Client: A lysine on one strand of my target sits among the antibody's loops, with both an aspartate and an arginine close by. The target is a DUF2188 domain-containing protein from Actinomycetes, and the binder is an antibody Fv.

Target sequence: MSERHVVPDRATGGGWKVTGADSAESQTATQADAIDEAEQELRHSGGGELLIHGLRGQVCDKRLVQSRTEEA

Starting design: VH: EVQLVQSGAEVKKPGSSVKVSCKASGGTFSNSAISWVRQAPGQGLEWMGGILPYFGTANYAQKFQGRVTITADESTSTAYMELSSLRSEDTAVYYCARILFTIVQTDEVSWGQGTLVTVSS VL: NFMLTQPHSVSESPGKTVTISCTRSSGDIGYYYVYWYQQRPGSAPTTVIYRIDKRASGVPDRFSGSIDSSSNSASLTISGLKTEDEADYYCQSTKYSISDSVFGGGTKLTVL

The two are predicted to dock like this:
């Protein structure tokens, strides 16, 4: 199972980004958009765990994302 | 280590409401999920709902949808569960449980001491 | 929406090994969080296993967790049974979010 994180992007002063070993490391303006991108990455990479961080870096949610093939 | 302290036992009449509190000592709510679980006499554990305090979003078991409201007050590190339209079958011990999120695979689960709610005429 | 099914009761002699199953009705159990709780009469539950196979702090290594993808079940295994292990045991598994879950019906373990 893969792992992705949604974290504050300190370089953009209010943006968000997706991180992980095989992540495209997308940057977004909102946390919601970063969550959507991370979920899409996980669905296409066999599923896995998403860790969502708050503004101070604390983990505020964890989600399990299934692969598209496993959701059927 | 976080301790969860719940409000005291209550005796209620049918048709009324009860609100149970769960105060966390140590740590913050923003890195947690809070679940409410009840246990009727001689029965198993039943999940009622949960909340992510950071987002303020709650999820409810279908059985309780429309009768239960779960909230969290970050400033006091306290979660609340309110159950309305009480019936005798709502007599149970009500527990809160905290799942503390970490970046490692050591998520910690703590339980409150339980709150007895008795619904009787 | 899914259910978790546990045997109502199991029993075994001191020193032996018991396995308590928890079968998930839908969704591959290996892709969800699974927790195991112990509850003695008159007490709040305590956590034994988290994330399928991790022992909570203070839990002896004779307690172990596992999954079986073919039966879509999780198992709690207790080896070297002691009389103090006599309790009710519950599994819990999640939906999409860890804050949205279901409990199994519970299993009464008797140590004879």

How do they meet?

Consultant: All structures and binding effects here are predictions from modelled interfaces, not measurements. Numbering is sequential along each chain; H: and L: mark the binder's heavy and light chains, and target residues have no prefix.

Your lysine is Lys62. It forms a salt bridge with H:Asp107 and backbone hydrogen bonds with H:Thr102 and H:Val104, while H:Phe101, also in CDR-H3, lies along Val59, Cys60, Asp61 and Lys62. The nearby arginine, L:Arg51, pairs with Glu49.

Client: What happens with H:Phe101 to Lys?

Consultant: It is predicted to diminish binding greatly. The ring covers the stretch from Val59 to Lys62, whereas the mutant has no reliable placement on the target. Losing that broad surface and bringing a positive charge near Lys62 probably both hurt. The starting design remains the parent, the best so far, on which each mutant is built.

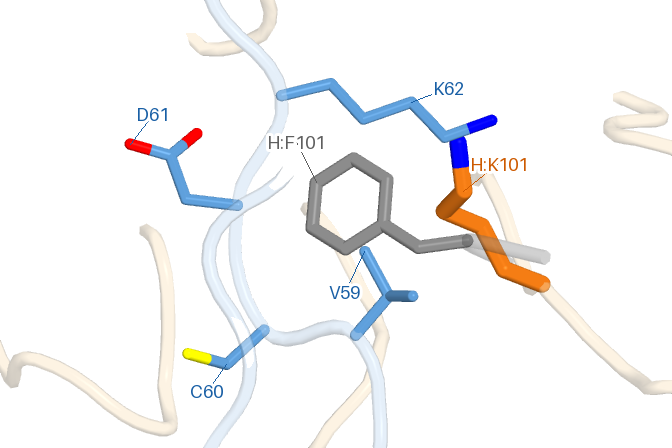
H:Phe101 to Lys, overlaid on the parent's pose, with the old side chain gray, the new one orange, and target Val59, Cys60, Asp61 and Lys62 blue. The close-ups each come from a single predicted structure, whose polar contacts are dashed; a bond that most other predictions lack is treated as absent in the text.

Client: And H:Phe101 to Met?

Consultant: The predicted effect is about neutral, so the parent stays. Methionine covers the same residues, suggesting that a long nonpolar side chain can stand in for the ring. Elsewhere, H:Val104 loses its backbone bond to Lys62, while L:Ile98 gains one and L:Ser97 bonds to Asp61.

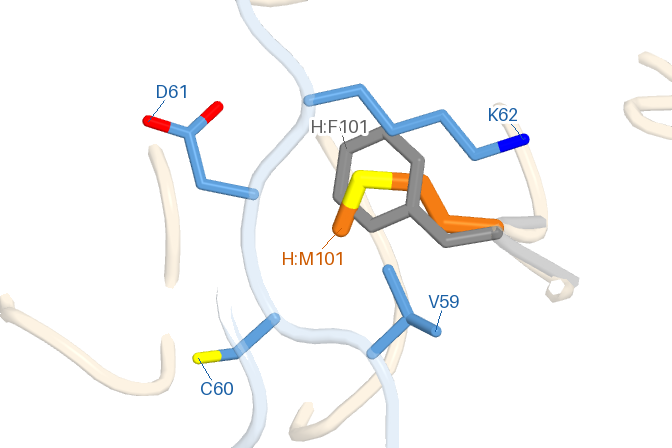
H:Phe101 to Met, beside target Val59, Cys60, Asp61 and Lys62.

Client: What about H:Phe55 to Trp, in CDR-H2?

Consultant: That mutant outperforms in silico and becomes the parent. Phenylalanine rests against Gln31 and Cys60; tryptophan reaches Ile35 on the helix and hydrogen-bonds to Asp61. Its larger ring carries an NH donor that phenylalanine lacks, which plausibly suits this mix of nonpolar and acidic neighbours. The gain comes despite L:Tyr31 losing contact with Glu70.

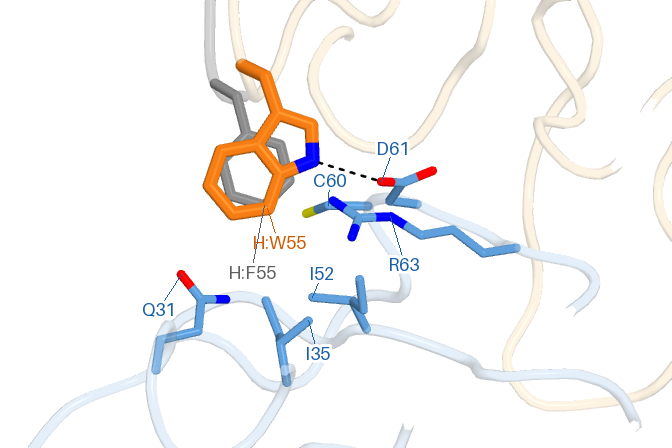
H:Phe55 to Trp, among target Gln31, Ile35, Cys60 and Asp61.

Client: Suppose H:Asn31 to Tyr comes with L:Ile98 to Asp.

Consultant: The pair comes out far behind in the prediction and is dropped. In the parent, H:Asn31 of CDR-H1 rests on Gln58, and L:Ile98 of CDR-L3 just grazes Lys62. The mutant's position is too uncertain to read new contacts, so I cannot separate the added bulk from the added charge.

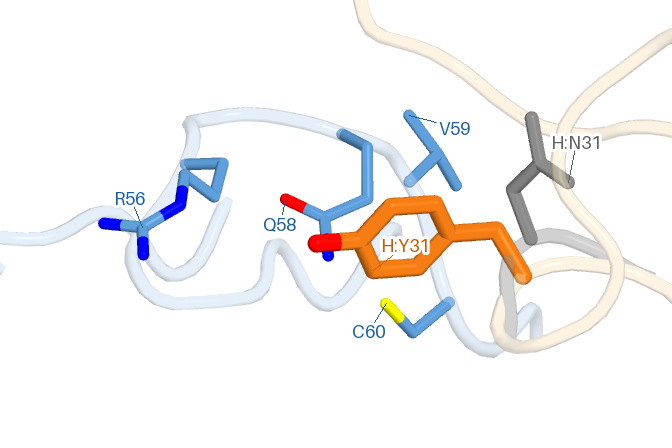
H:Asn31 to Tyr, overlaid on the parent's pose near target Arg56, Gln58, Val59 and Cys60.

Client: How does L:Tyr32 to Phe fare, in CDR-L1?

Consultant: It is predicted to boost binding, and it carries forward. The parent's tyrosine only brushes Leu64 and Gln66, while phenylalanine settles against Leu64. Removing the hydroxyl may let the ring sit better on that nonpolar side chain. L:Tyr96 also gains packing and a hydrogen bond with Gln66.

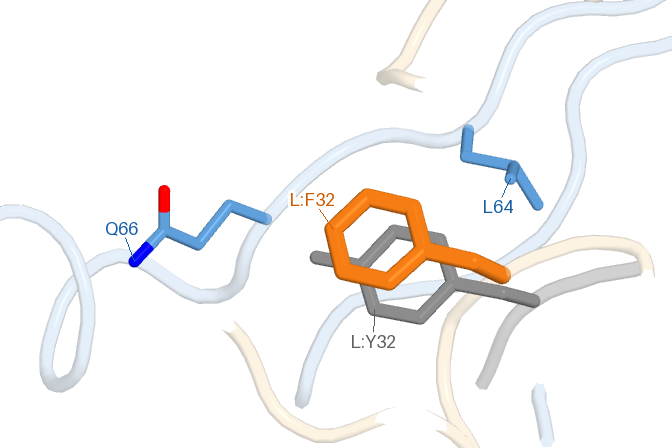
L:Tyr32 to Phe, next to target Leu64 and Gln66.

Client: And H:Trp55 to Phe together with L:Ser99 to Gly?

Consultant: The predicted effect is strongly negative, and neither edit stays. Tryptophan's packing on Ile35 and Ile52 and its bond to Asp61 give way to contacts with Gln31 and Cys60, and H:Tyr54 loses its bond to Gln31. That fits the earlier preference for tryptophan. Neither L:Ser99 nor its replacement touches the target consistently, but glycine could loosen CDR-L3 and share the blame.

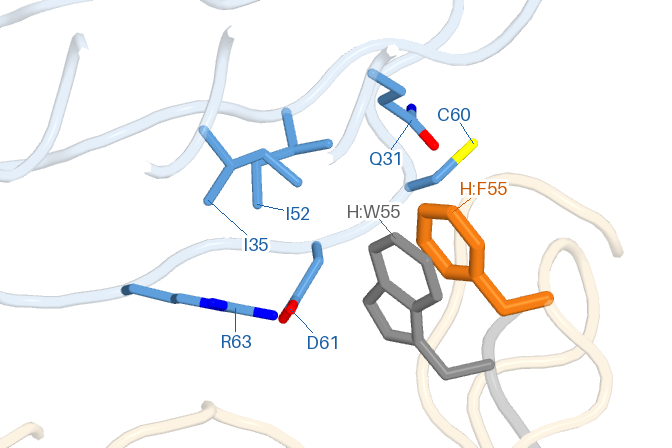
H:Trp55 to Phe, with target Gln31, Ile35, Ile52, Cys60 and Asp61.

Client: What comes of H:Asn31 to Ser plus H:Thr102 to Trp?

Consultant: This mutant underperforms badly in silico and is set aside. Serine turns asparagine's glancing contacts into a hydrogen bond to the Val59 backbone. However, tryptophan loses threonine's backbone bond to Lys62 and finds no lasting contact, and CDR-H2 gives up contacts with Gln31, Ile52 and Asp61, though L:Tyr31 gains some elsewhere. The bulky ring may displace CDR-H3, but this pair does not isolate it.

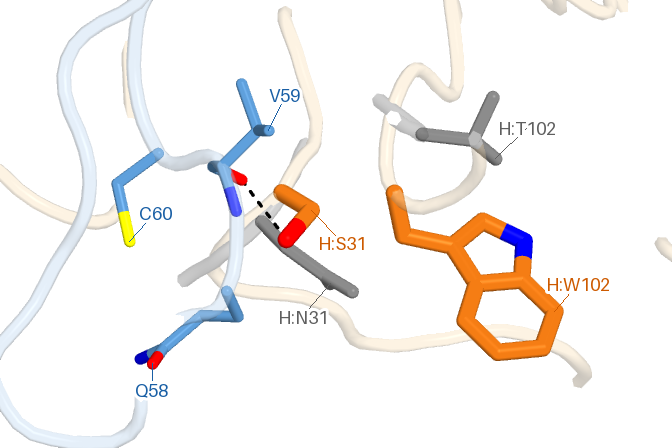
H:Asn31 to Ser and H:Thr102 to Trp, with target Gln58, Val59 and Cys60.

Client: What does L:Tyr31 to Trp do?

Consultant: It comes out level in the prediction, leaving the parent unchanged. Tyrosine hydrogen-bonds to Glu70; tryptophan still touches that residue and spreads onto Met1 and Gly47, but loses the bond. H:Gln105 also gains a bond to Glu3. The gains and the loss may simply cancel.

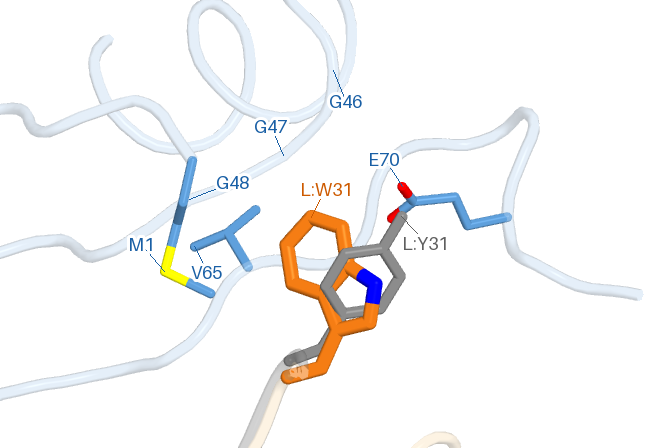
L:Tyr31 to Trp, near target Met1, Gly47 and Glu70.

Client: And L:Ile98 to Leu?

Consultant: That edit is predicted to diminish binding, so isoleucine stays. Leucine presses against Lys62, where isoleucine only skims Asp61 and Lys62. Meanwhile, H:Asp107 ends up close to Glu49, and repulsion between those acids may outweigh the added packing.

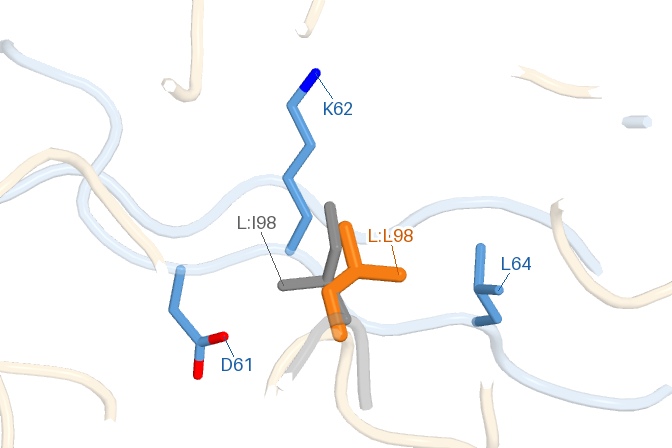
L:Ile98 to Leu, beside target Asp61, Lys62 and Leu64.

Client: How about H:Asn31 to Ser with H:Val104 to Thr?

Consultant: Together they come out ahead in the prediction, giving a new parent. Serine again replaces faint contacts with a bond to the Val59 backbone. H:Val104 has no persistent contact in the outgoing parent, whereas threonine, similar in shape but polar, makes a backbone bond to Lys62. Either edit or both could help secure the target's Val59 to Lys62 stretch. Serine's presence here also points to H:Thr102 to Trp as the likelier trouble earlier.

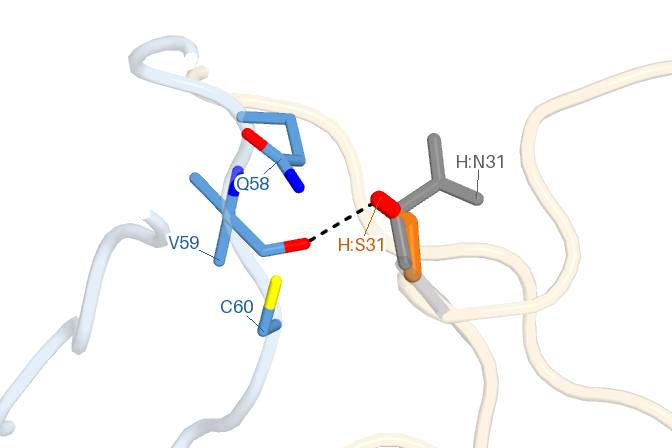
H:Asn31 to Ser, alongside target Gln58, Val59 and Cys60.

Client: What does L:Tyr31 to Trp do on this parent?

Consultant: Predicted binding is essentially unchanged, and the edit is not kept. Tyrosine now rests on Met1, and tryptophan extends that to Gly47 and Gln66. A wider footprint alone is apparently not enough.

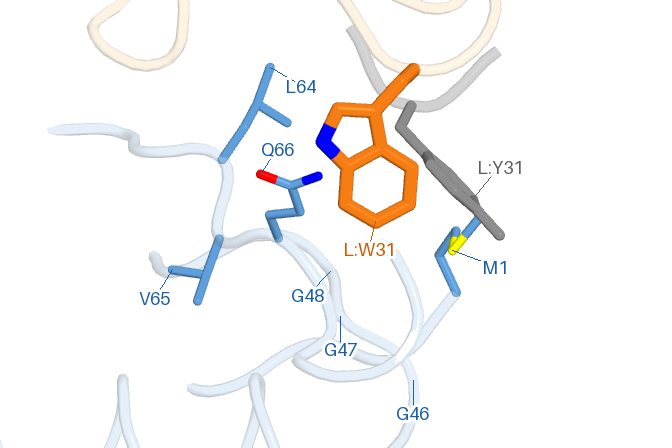
L:Tyr31 to Trp, with target Met1, Gly47, Leu64 and Gln66.

Client: And H:Ser30 to Tyr combined with H:Phe101 to Thr?

Consultant: The predicted effect is large and negative, so the parent holds. H:Ser30 has only light contact around Gln58, while H:Phe101 spans Val59 to Lys62; the mutant yields no trustworthy binding arrangement. I suspect threonine is too short to replace the ring as methionine can, although the tyrosine may contribute.

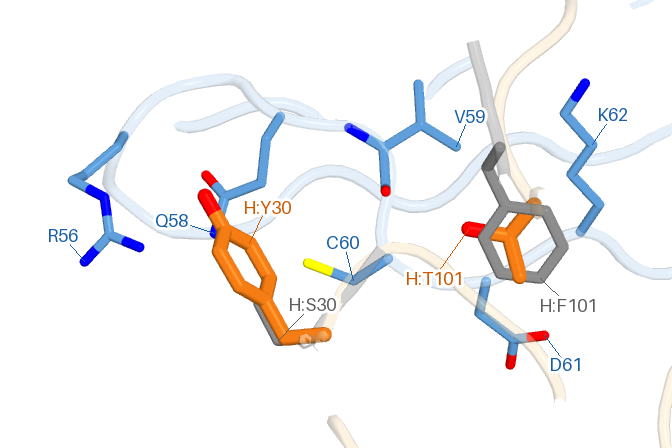
H:Ser30 to Tyr and H:Phe101 to Thr, overlaid on the parent's pose by target Arg56 and Gln58 through Lys62.

Client: What about L:Tyr31 to Trp with L:Phe32 to Tyr?

Consultant: The combination outperforms the parent in silico and replaces it. Where tyrosine rests on Met1, tryptophan covers Met1, Gly47, Leu64, Val65 and Gln66, while the restored L:Tyr32 eases away from Leu64. H:Ser30 gains a bond to Gln58 and H:Gln105 one to Glu49, though H:Trp55 leaves Ile52 and L:Tyr96 loses its backbone bond to Leu64.

Tryptophan alone is neutral, and L:Tyr32 trails phenylalanine in an earlier setting, so these neighbours appear to depend on each other. Perhaps the tyrosine leaves room for tryptophan at Leu64.

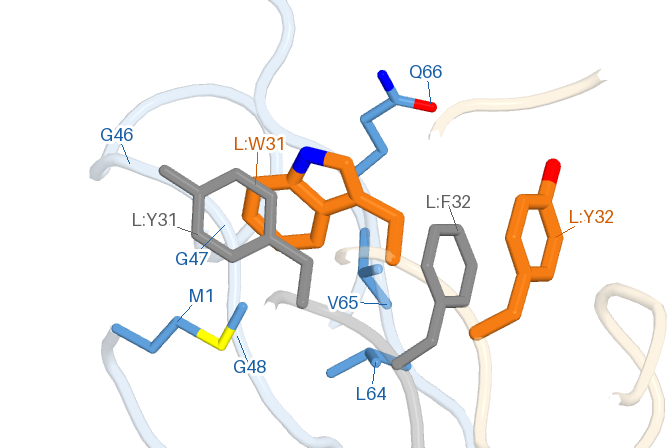
L:Tyr31 to Trp and L:Phe32 to Tyr, among target Met1, Gly47, Leu64, Val65 and Gln66.

Client: How does H:Ser30 to Phe compare?

Consultant: It roughly ties in silico, and serine stays. The hydrogen bond to Gln58 disappears, and the ring only grazes Val59 and Cys60. That suggests a peripheral position where the bond matters little.

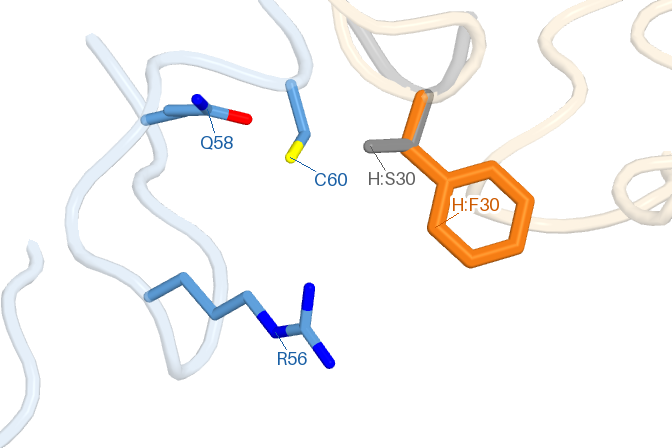
H:Ser30 to Phe, near target Arg56, Gln58 and Cys60.

Client: And H:Ser30 to Asp?

Consultant: The predicted effect is neutral, so it is not adopted. Aspartate keeps a bond to Gln58 and adds a salt bridge to Arg56, while H:Gln105 loses its bond to Glu49. That loss, or the cost of drawing charged groups out of water, may offset the new pairing.

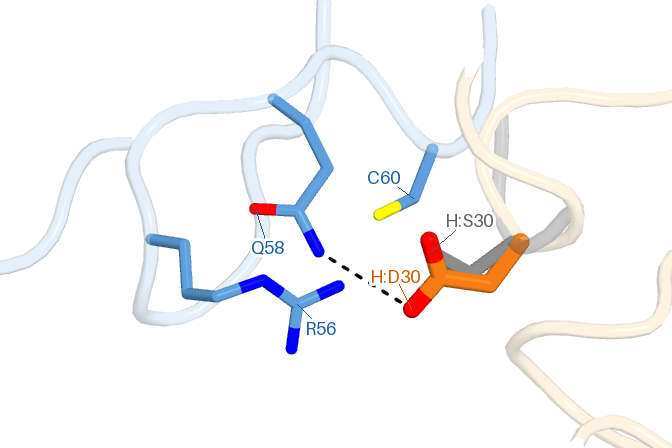
H:Ser30 to Asp, beside target Arg56, Gln58 and Cys60.

Client: What happens with H:Ser31 to Arg and H:Leu52 to Tyr?

Consultant: They are predicted to diminish binding sharply, and both are discarded. In the parent, serine bonds to the Val59 backbone and leucine lies against Asp61. The mutant cannot be placed with any certainty. Both replacements are larger, so crowding is plausible, but neither can be singled out.

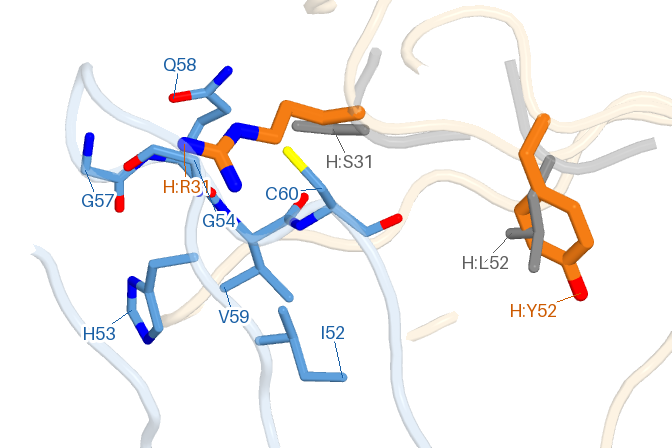
H:Ser31 to Arg and H:Leu52 to Tyr, overlaid on the parent's pose near target Ile52, Gly54, Gln58, Val59 and Cys60.

Client: Which design is best overall?

Consultant: The current parent, which comes out far ahead of the start in the prediction. It carries H:Asn31 to Ser, H:Phe55 to Trp, H:Val104 to Thr and L:Tyr31 to Trp, with L:Tyr32 back as it begins.

Final design: VH: EVQLVQSGAEVKKPGSSVKVSCKASGGTFSSSAISWVRQAPGQGLEWMGGILPYWGTANYAQKFQGRVTITADESTSTAYMELSSLRSEDTAVYYCARILFTITQTDEVSWGQGTLVTVSS VL: NFMLTQPHSVSESPGKTVTISCTRSSGDIGWYYVYWYQQRPGSAPTTVIYRIDKRASGVPDRFSGSIDSSSNSASLTISGLKTEDEADYYCQSTKYSISDSVFGGGTKLTVL

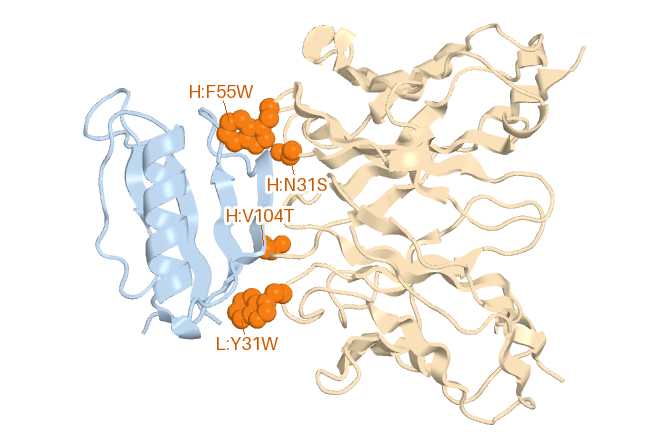
The whole final complex, with the target pale blue, the binder pale orange, and side chains that differ from the start as orange spheres.

Client: So what does this target want from a binder?

Consultant: The predictions favor a close fit along Val59 to Lys62. That means a large nonpolar side chain at H:101, either Phe or Met, with H:Thr102 making a backbone bond to Lys62 and H:Asp107 meeting its charge. Small, polar H:Ser31 and H:Thr104 are favored as a pair. At H:55, tryptophan offers both packing on the helix and a donor for Asp61.

On the light chain, they favor aromatic cover around Leu64, with L:Trp31 and L:Tyr32 chosen together. L:Tyr33 and L:Arg51 engage Glu49, and L:Tyr96 bonds to Glu39, although these, like H:Asp107, are never varied. H:30 accepts Ser, Phe or Asp about equally.

The predictions argue against Lys at H:101 and Leu at L:98. Less certainly, because the evidence comes from paired edits, they also disfavor a short side chain at H:101 and added bulk at H:31, H:52 or H:102.